A binder for this site on a PD(D/E)XK endonuclease domain-containing protein from Rhodopirellula faced a mixed chemical problem. The target's strands presented greasy and aromatic side chains, while the neighboring loops carried polar and charged groups. Covering the former meant approaching the latter, which can be costly to strip of water unless they find new hydrogen-bonding partners.

The target sequence was: MKPNKQITGNVGMYYACFQLSKLGLNVLPTSRNARGADIIVYNEEQTKFSTVQVKAMTKLTNISLGKSTDLVQCDWWVVVMNVYEQPFAHVLTRSEVIDSAKLYSDCHWAQGKALATSHTLNAWERISECLVT

The starting design was a helical minibinder of 83 residues: SRIILELARLYKLARNAKTDEERVKYGKQLIKFVKENIKKATLKELEYMYAFAENMAMLMADEKTKKELEELVKEVDEQQKKQ

Its first and third helices lay against the target's strands and adjoining loops, and its fourth reached a pair of target arginines. Each candidate carried one or more replacements in the binder and was compared with the baseline, the best design up to that point. All structures and binding effects here were predicted by a model, and experiments might show something different.

The first candidate changed leucine 5 to arginine, in the first helix, where the leucine had packed against the target's Phe49. Predicted binding was improved, and this candidate became the baseline. Arg5 still leaned on Phe49, plausibly through the hydrocarbon part of its side chain. Elsewhere, the binder's Lys44 gained a salt bridge to the target's Asp75, which may have contributed, although the contacts did not explain how the replacement brought it about.

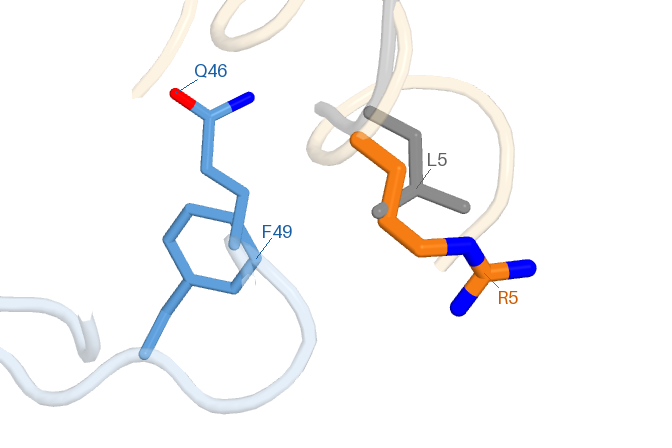
Leucine 5 to arginine near the target's Gln46 and Phe49, with the old side chain in gray, the new one in orange and target residues in blue. In every panel, a dashed line is a polar contact in that particular model; the text follows the consensus of the predictions, so the two can differ.

The next candidate combined glutamate 54 to proline with lysine 81 to arginine. Glu54, in the third helix, had hydrogen-bonded to the backbone and side chain of the target's Ser31, while Lys81, in the fourth, had sat near the like-charged target Arg35. Predicted binding was greatly reduced. The new residues only grazed those partners. Proline cannot reproduce glutamate's hydrogen bonds and tends to disrupt helices, making it the likelier cause, but neither replacement was tested alone.

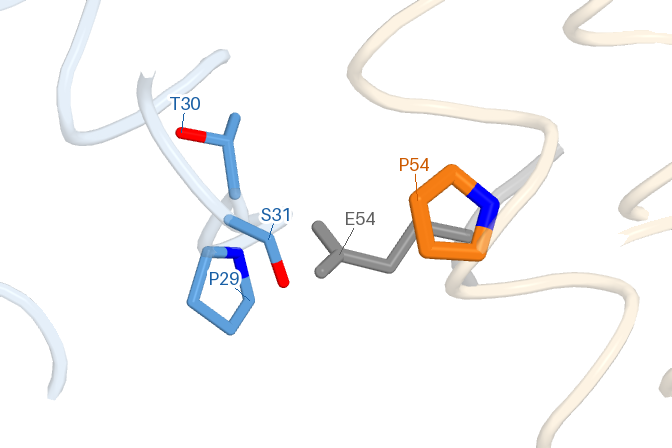
Glutamate 54 to proline, with the target's Pro29, Thr30 and Ser31.

Another candidate changed alanine 8 to tyrosine. This small residue in the first helix had nestled against the target's Gln46 and Phe49, with a backbone hydrogen bond to Gln46. The result was a large reduction in predicted binding. The complex could not be modelled reliably, perhaps because the ring had no room where the helix approached the target so closely.

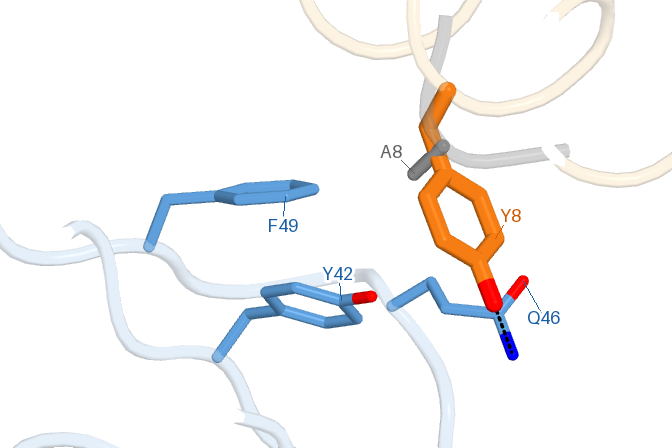
Alanine 8 to tyrosine, with the target's Tyr42, Gln46 and Phe49.

Changing alanine 8 to leucine placed an aliphatic side chain at the same contact with Gln46 and Phe49. Predicted binding was again sharply reduced. Leu8 touched both and also reached the target's Tyr42, but the backbone hydrogen bond disappeared and the binder's Phe52 lost its contact with Tyr42. Together, the leucine and tyrosine results suggested that bulk here crowded the interface.

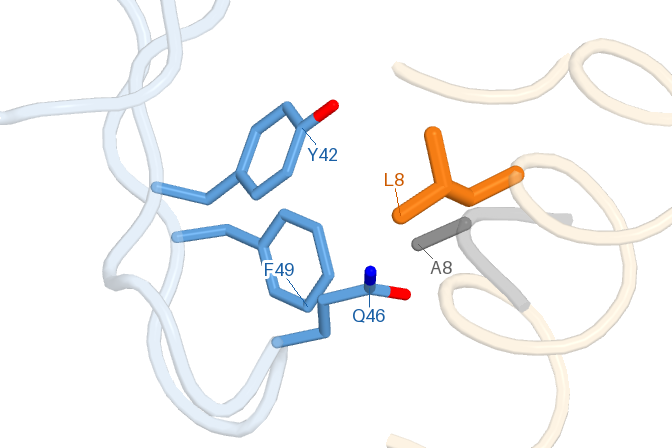
Alanine 8 to leucine, with the target's Tyr42, Gln46 and Phe49.

In the third helix, asparagine 55 to methionine replaced a residue that had packed on the target's Leu28 and hydrogen-bonded to the backbone of its Pro29. This candidate showed much reduced predicted binding. Met55 kept the Leu28 contact but lost the bond, and the binder's Glu54 no longer packed against Ser31. A greasy side chain probably left the target's backbone without a needed polar partner.

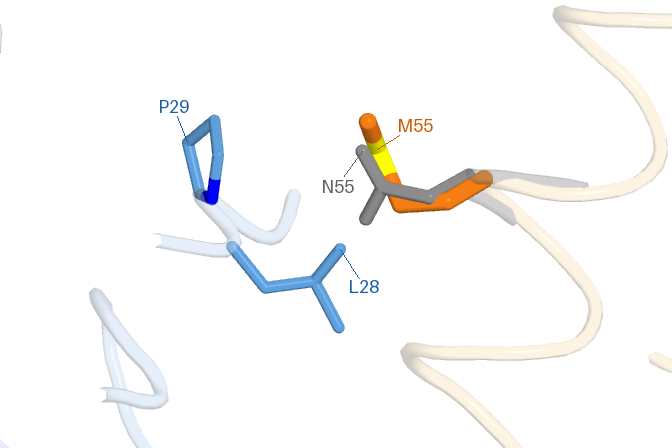
Asparagine 55 to methionine, with the target's Leu28 and Pro29.

Phenylalanine 52 to tyrosine added a hydroxyl to a ring in the third helix that had rested on the target's Leu28 and Tyr42. Predicted binding was reduced by a wide margin. Tyr52 retained both contacts and even hydrogen-bonded to Tyr42, while the binder's Ala8 lost its backbone bond to Gln46. Accommodating the hydroxyl may have disturbed a close fit, a reminder that a new hydrogen bond need not be a net gain.

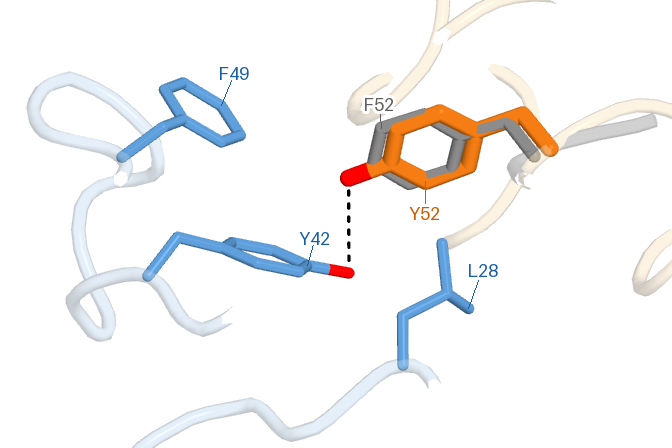
Phenylalanine 52 to tyrosine, with the target's Leu28, Tyr42 and Phe49.

Phenylalanine 52 to leucine exchanged the same ring, lying on Leu28 and Tyr42, for a smaller branched group. Here too, predicted binding was heavily reduced, and no trustworthy arrangement of the complex emerged. Since tyrosine had also fared poorly, the position appeared to need both the broad, flat shape of phenylalanine and its nonpolar tip.

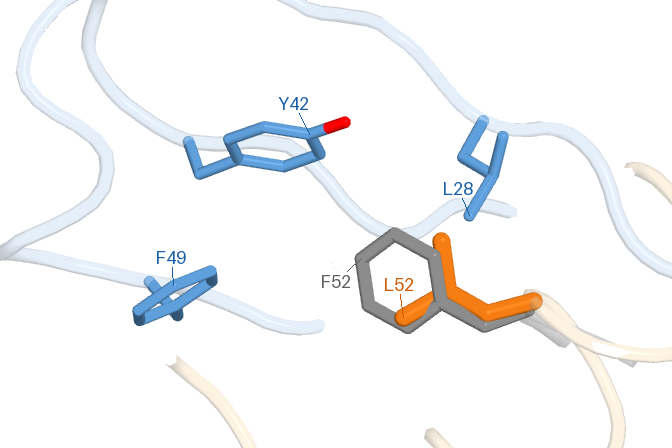
Phenylalanine 52 to leucine, with the target's Leu28, Tyr42 and Phe49.

In the fourth helix, aspartate 77 to phenylalanine removed a carboxylate that had formed salt bridges with the target's Arg32 and Arg35. Predicted binding was essentially unchanged, and the baseline stayed. Phe77 made no lasting contact with the target. The salt bridges apparently contributed little, as can happen when water competes effectively for the charges.

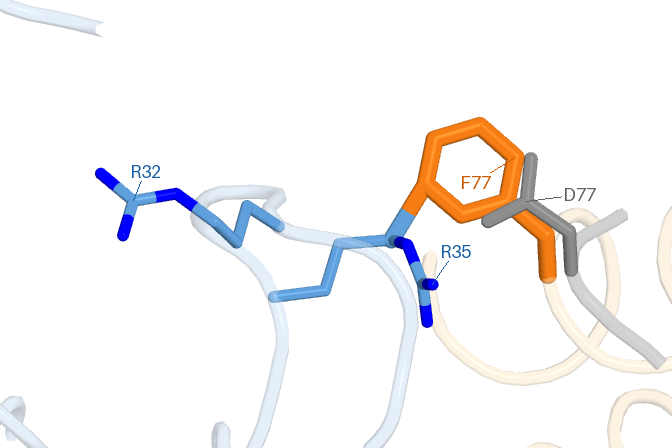
Aspartate 77 to phenylalanine, with the target's Arg32 and Arg35.

The following candidate changed tyrosine 48 to glutamine, in the third helix, where the ring had covered the target's Ile40, Phe49 and Thr51. The replacement reduced predicted binding. Gln48 merely brushed Ile40, the binder's Ala8 lost its contacts with Gln46, and the bridge from the binder's Lys44 to Asp75 vanished. The ring had probably both buried the strand surface and steadied the surrounding contacts.

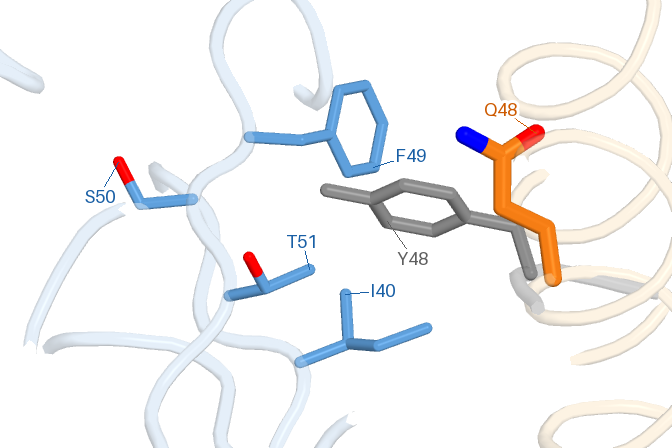
Tyrosine 48 to glutamine, with the target's Ile40, Phe49, Ser50 and Thr51.

Tyrosine 50 to phenylalanine took the hydroxyl from another ring in that helix, one that had lain against the target's Arg32. This left predicted binding about the same, so the baseline was kept. Phe50 packed on the target's Ala34 instead, suggesting that the hydroxyl was dispensable and that one loop contact served about as well as the other.

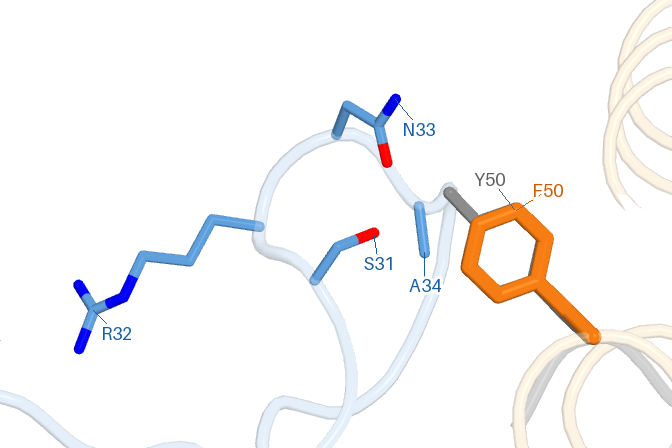
Tyrosine 50 to phenylalanine, with the target's Ser31, Arg32, Asn33 and Ala34.

Back in the first helix, a candidate paired isoleucine 4 to leucine with lysine 12 to arginine. Ile4 had packed on the target's Phe49, and Lys12 on its Gln46. Predicted binding was improved, and both replacements joined Arg5 in the new baseline. Leu4 stayed on Phe49, while Arg12 kept the packing and added hydrogen bonds to Gln46 and the backbone of the target's Glu44. The binder's Ala8 lost its backbone bond but reached Tyr42, Arg5 touched the target's Thr47, and Tyr48 bonded to the backbone of the target's Ser50. Arginine's spread of hydrogen-bond donors plausibly suited the polar loop, but the credit belonged to the pair.

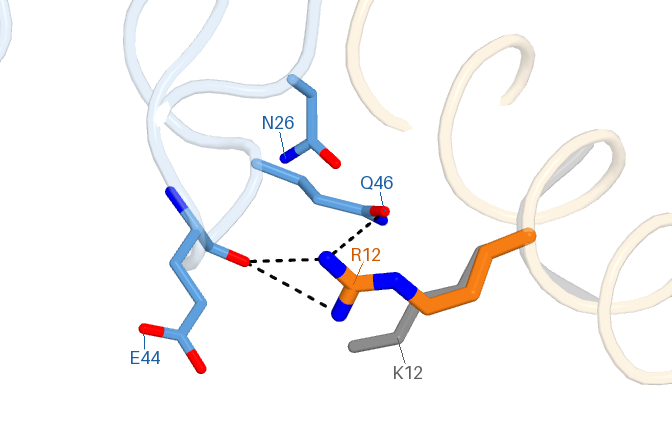
Lysine 12 to arginine, with the target's Asn26, Glu44 and Gln46.

Next, tyrosine 11 to tryptophan was combined with phenylalanine 52 to tyrosine. Tyr11, in the first helix, had touched the target's Leu28, and Phe52 in this baseline contacted Leu28, Ile40, Tyr42 and Phe49. Predicted binding was severely reduced, and the binder could not be placed with confidence. Tyr52 had already been costly alone in the earlier baseline and may have accounted for this, leaving the effect of Trp11 unknown.

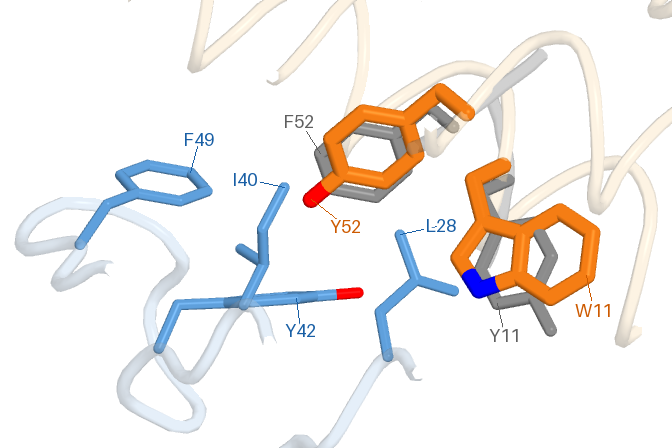
Phenylalanine 52 to tyrosine and tyrosine 11 to tryptophan, with the target's Leu28, Ile40, Tyr42 and Phe49.

Alanine 51 to valine enlarged a residue in the third helix that had touched the target's Ile40. The candidate's predicted binding was effectively unchanged, and it was not adopted. Val51 reached Leu28 as well, the binder's Glu47 touched the target's Ala37, and Glu54 gained a hydrogen bond to the target's Thr30. Valine's weaker preference for helices may have offset the extra contacts.

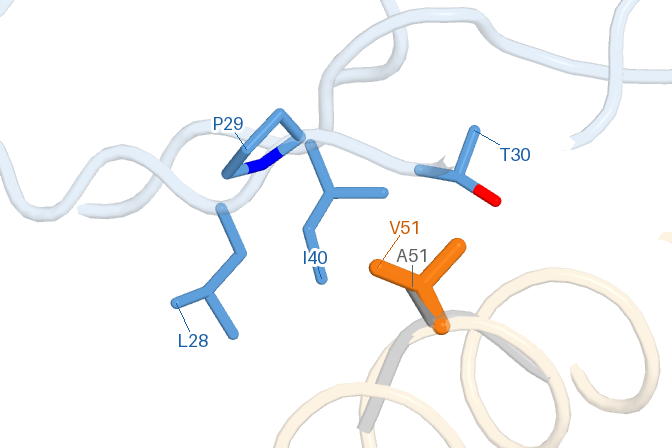
Alanine 51 to valine, with the target's Leu28, Pro29, Thr30 and Ile40.

A further candidate joined arginine 12 to glutamine with glutamate 54 to leucine. Arg12 had hydrogen-bonded to the target's Glu44 backbone and Gln46, and Glu54 to its Ser31. Together the replacements reduced predicted binding. Gln12 still packed on Gln46 but bonded to Tyr42 instead, while Leu54 rested on Thr30 and made no hydrogen bonds. Losing the original bonds to the loops was a likely cause, though the cost could not be divided between the positions.

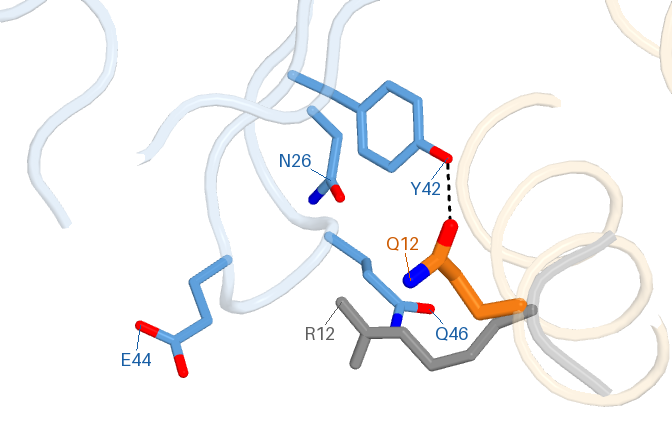
Arginine 12 to glutamine, with the target's Asn26, Tyr42, Glu44 and Gln46.

Alanine 51 to valine was then tried alongside alanine 61 to lysine. Ala51 had touched the target's Ile40, whereas Ala61, in a binder loop, had no persistent target contact. Predicted binding remained about level with the baseline, which was retained. Val51 again reached Leu28 and Glu54 again bonded to Thr30, while Lys61 found no partner on the target and seemed to add nothing.

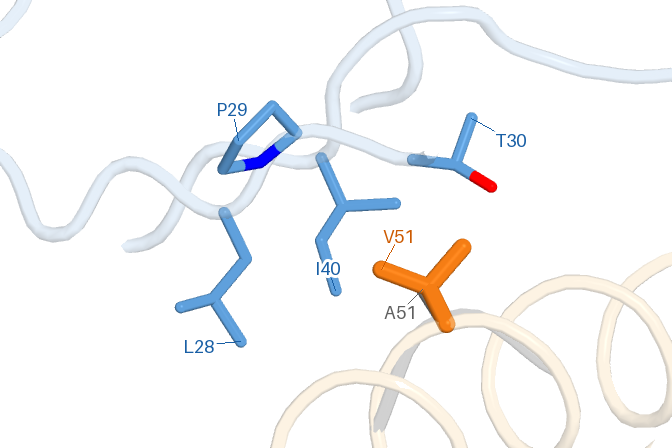
Alanine 51 to valine, with the target's Leu28, Pro29, Thr30 and Ile40.

Asparagine 55 to valine revisited the residue that had packed on the target's Leu28 and bonded to its Pro29 backbone. Predicted binding was strongly reduced. Val55 touched Leu28 and Thr30 but lacked the hydrogen bond. Although the third helix gained other contacts, the binder's Arg5 lost the target's Thr47, and Ala8 lost Tyr42 and Gln46. Both methionine and valine had thus fared poorly, pointing to asparagine's amide as the important feature.

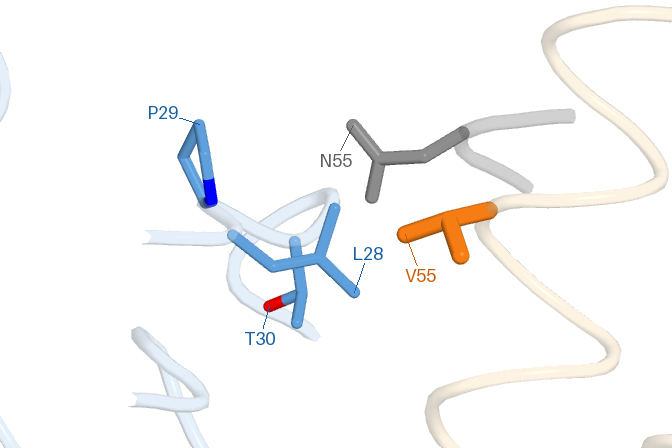
Asparagine 55 to valine, with the target's Leu28, Pro29 and Thr30.

The best design overall carried isoleucine 4 to leucine, leucine 5 to arginine and lysine 12 to arginine, all in the first helix. Its predicted binding was greatly improved over the starting design, and its interface was modelled with confidence.

Its sequence was: SRILRELARLYRLARNAKTDEERVKYGKQLIKFVKENIKKATLKELEYMYAFAENMAMLMADEKTKKELEELVKEVDEQQKKQ

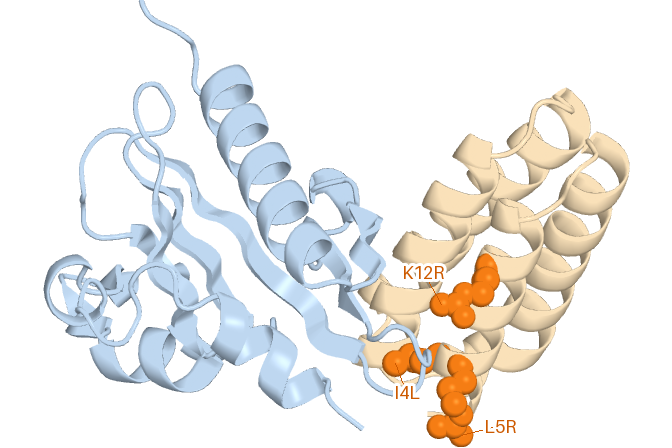
The final complex, with the target in pale blue, the binder in pale orange and side chains that differed from the start as orange spheres.

For this target, the predictions favored aromatic cover over the strand residues Leu28, Ile40, Tyr42 and Phe49, supplied by phenylalanine at binder position 52 and tyrosine at 48, with a small alanine at 8. Around that core they favored polar partners for the target's loops: asparagine at binder position 55 for the Pro29 backbone and, on evidence from paired replacements only, glutamate at 54 for Ser31 and arginine at 12, accompanied by leucine at 4, for Glu44 and Gln46. Arginine was preferred to leucine at 5. Binder positions 50, 51, 61 and 77 tolerated the replacements tried without benefiting from them. The predictions argued against bulk at 8, a hydroxyl or a smaller side chain at 52, removing the ring at 48, and trading the amide at 55 for a purely nonpolar contact.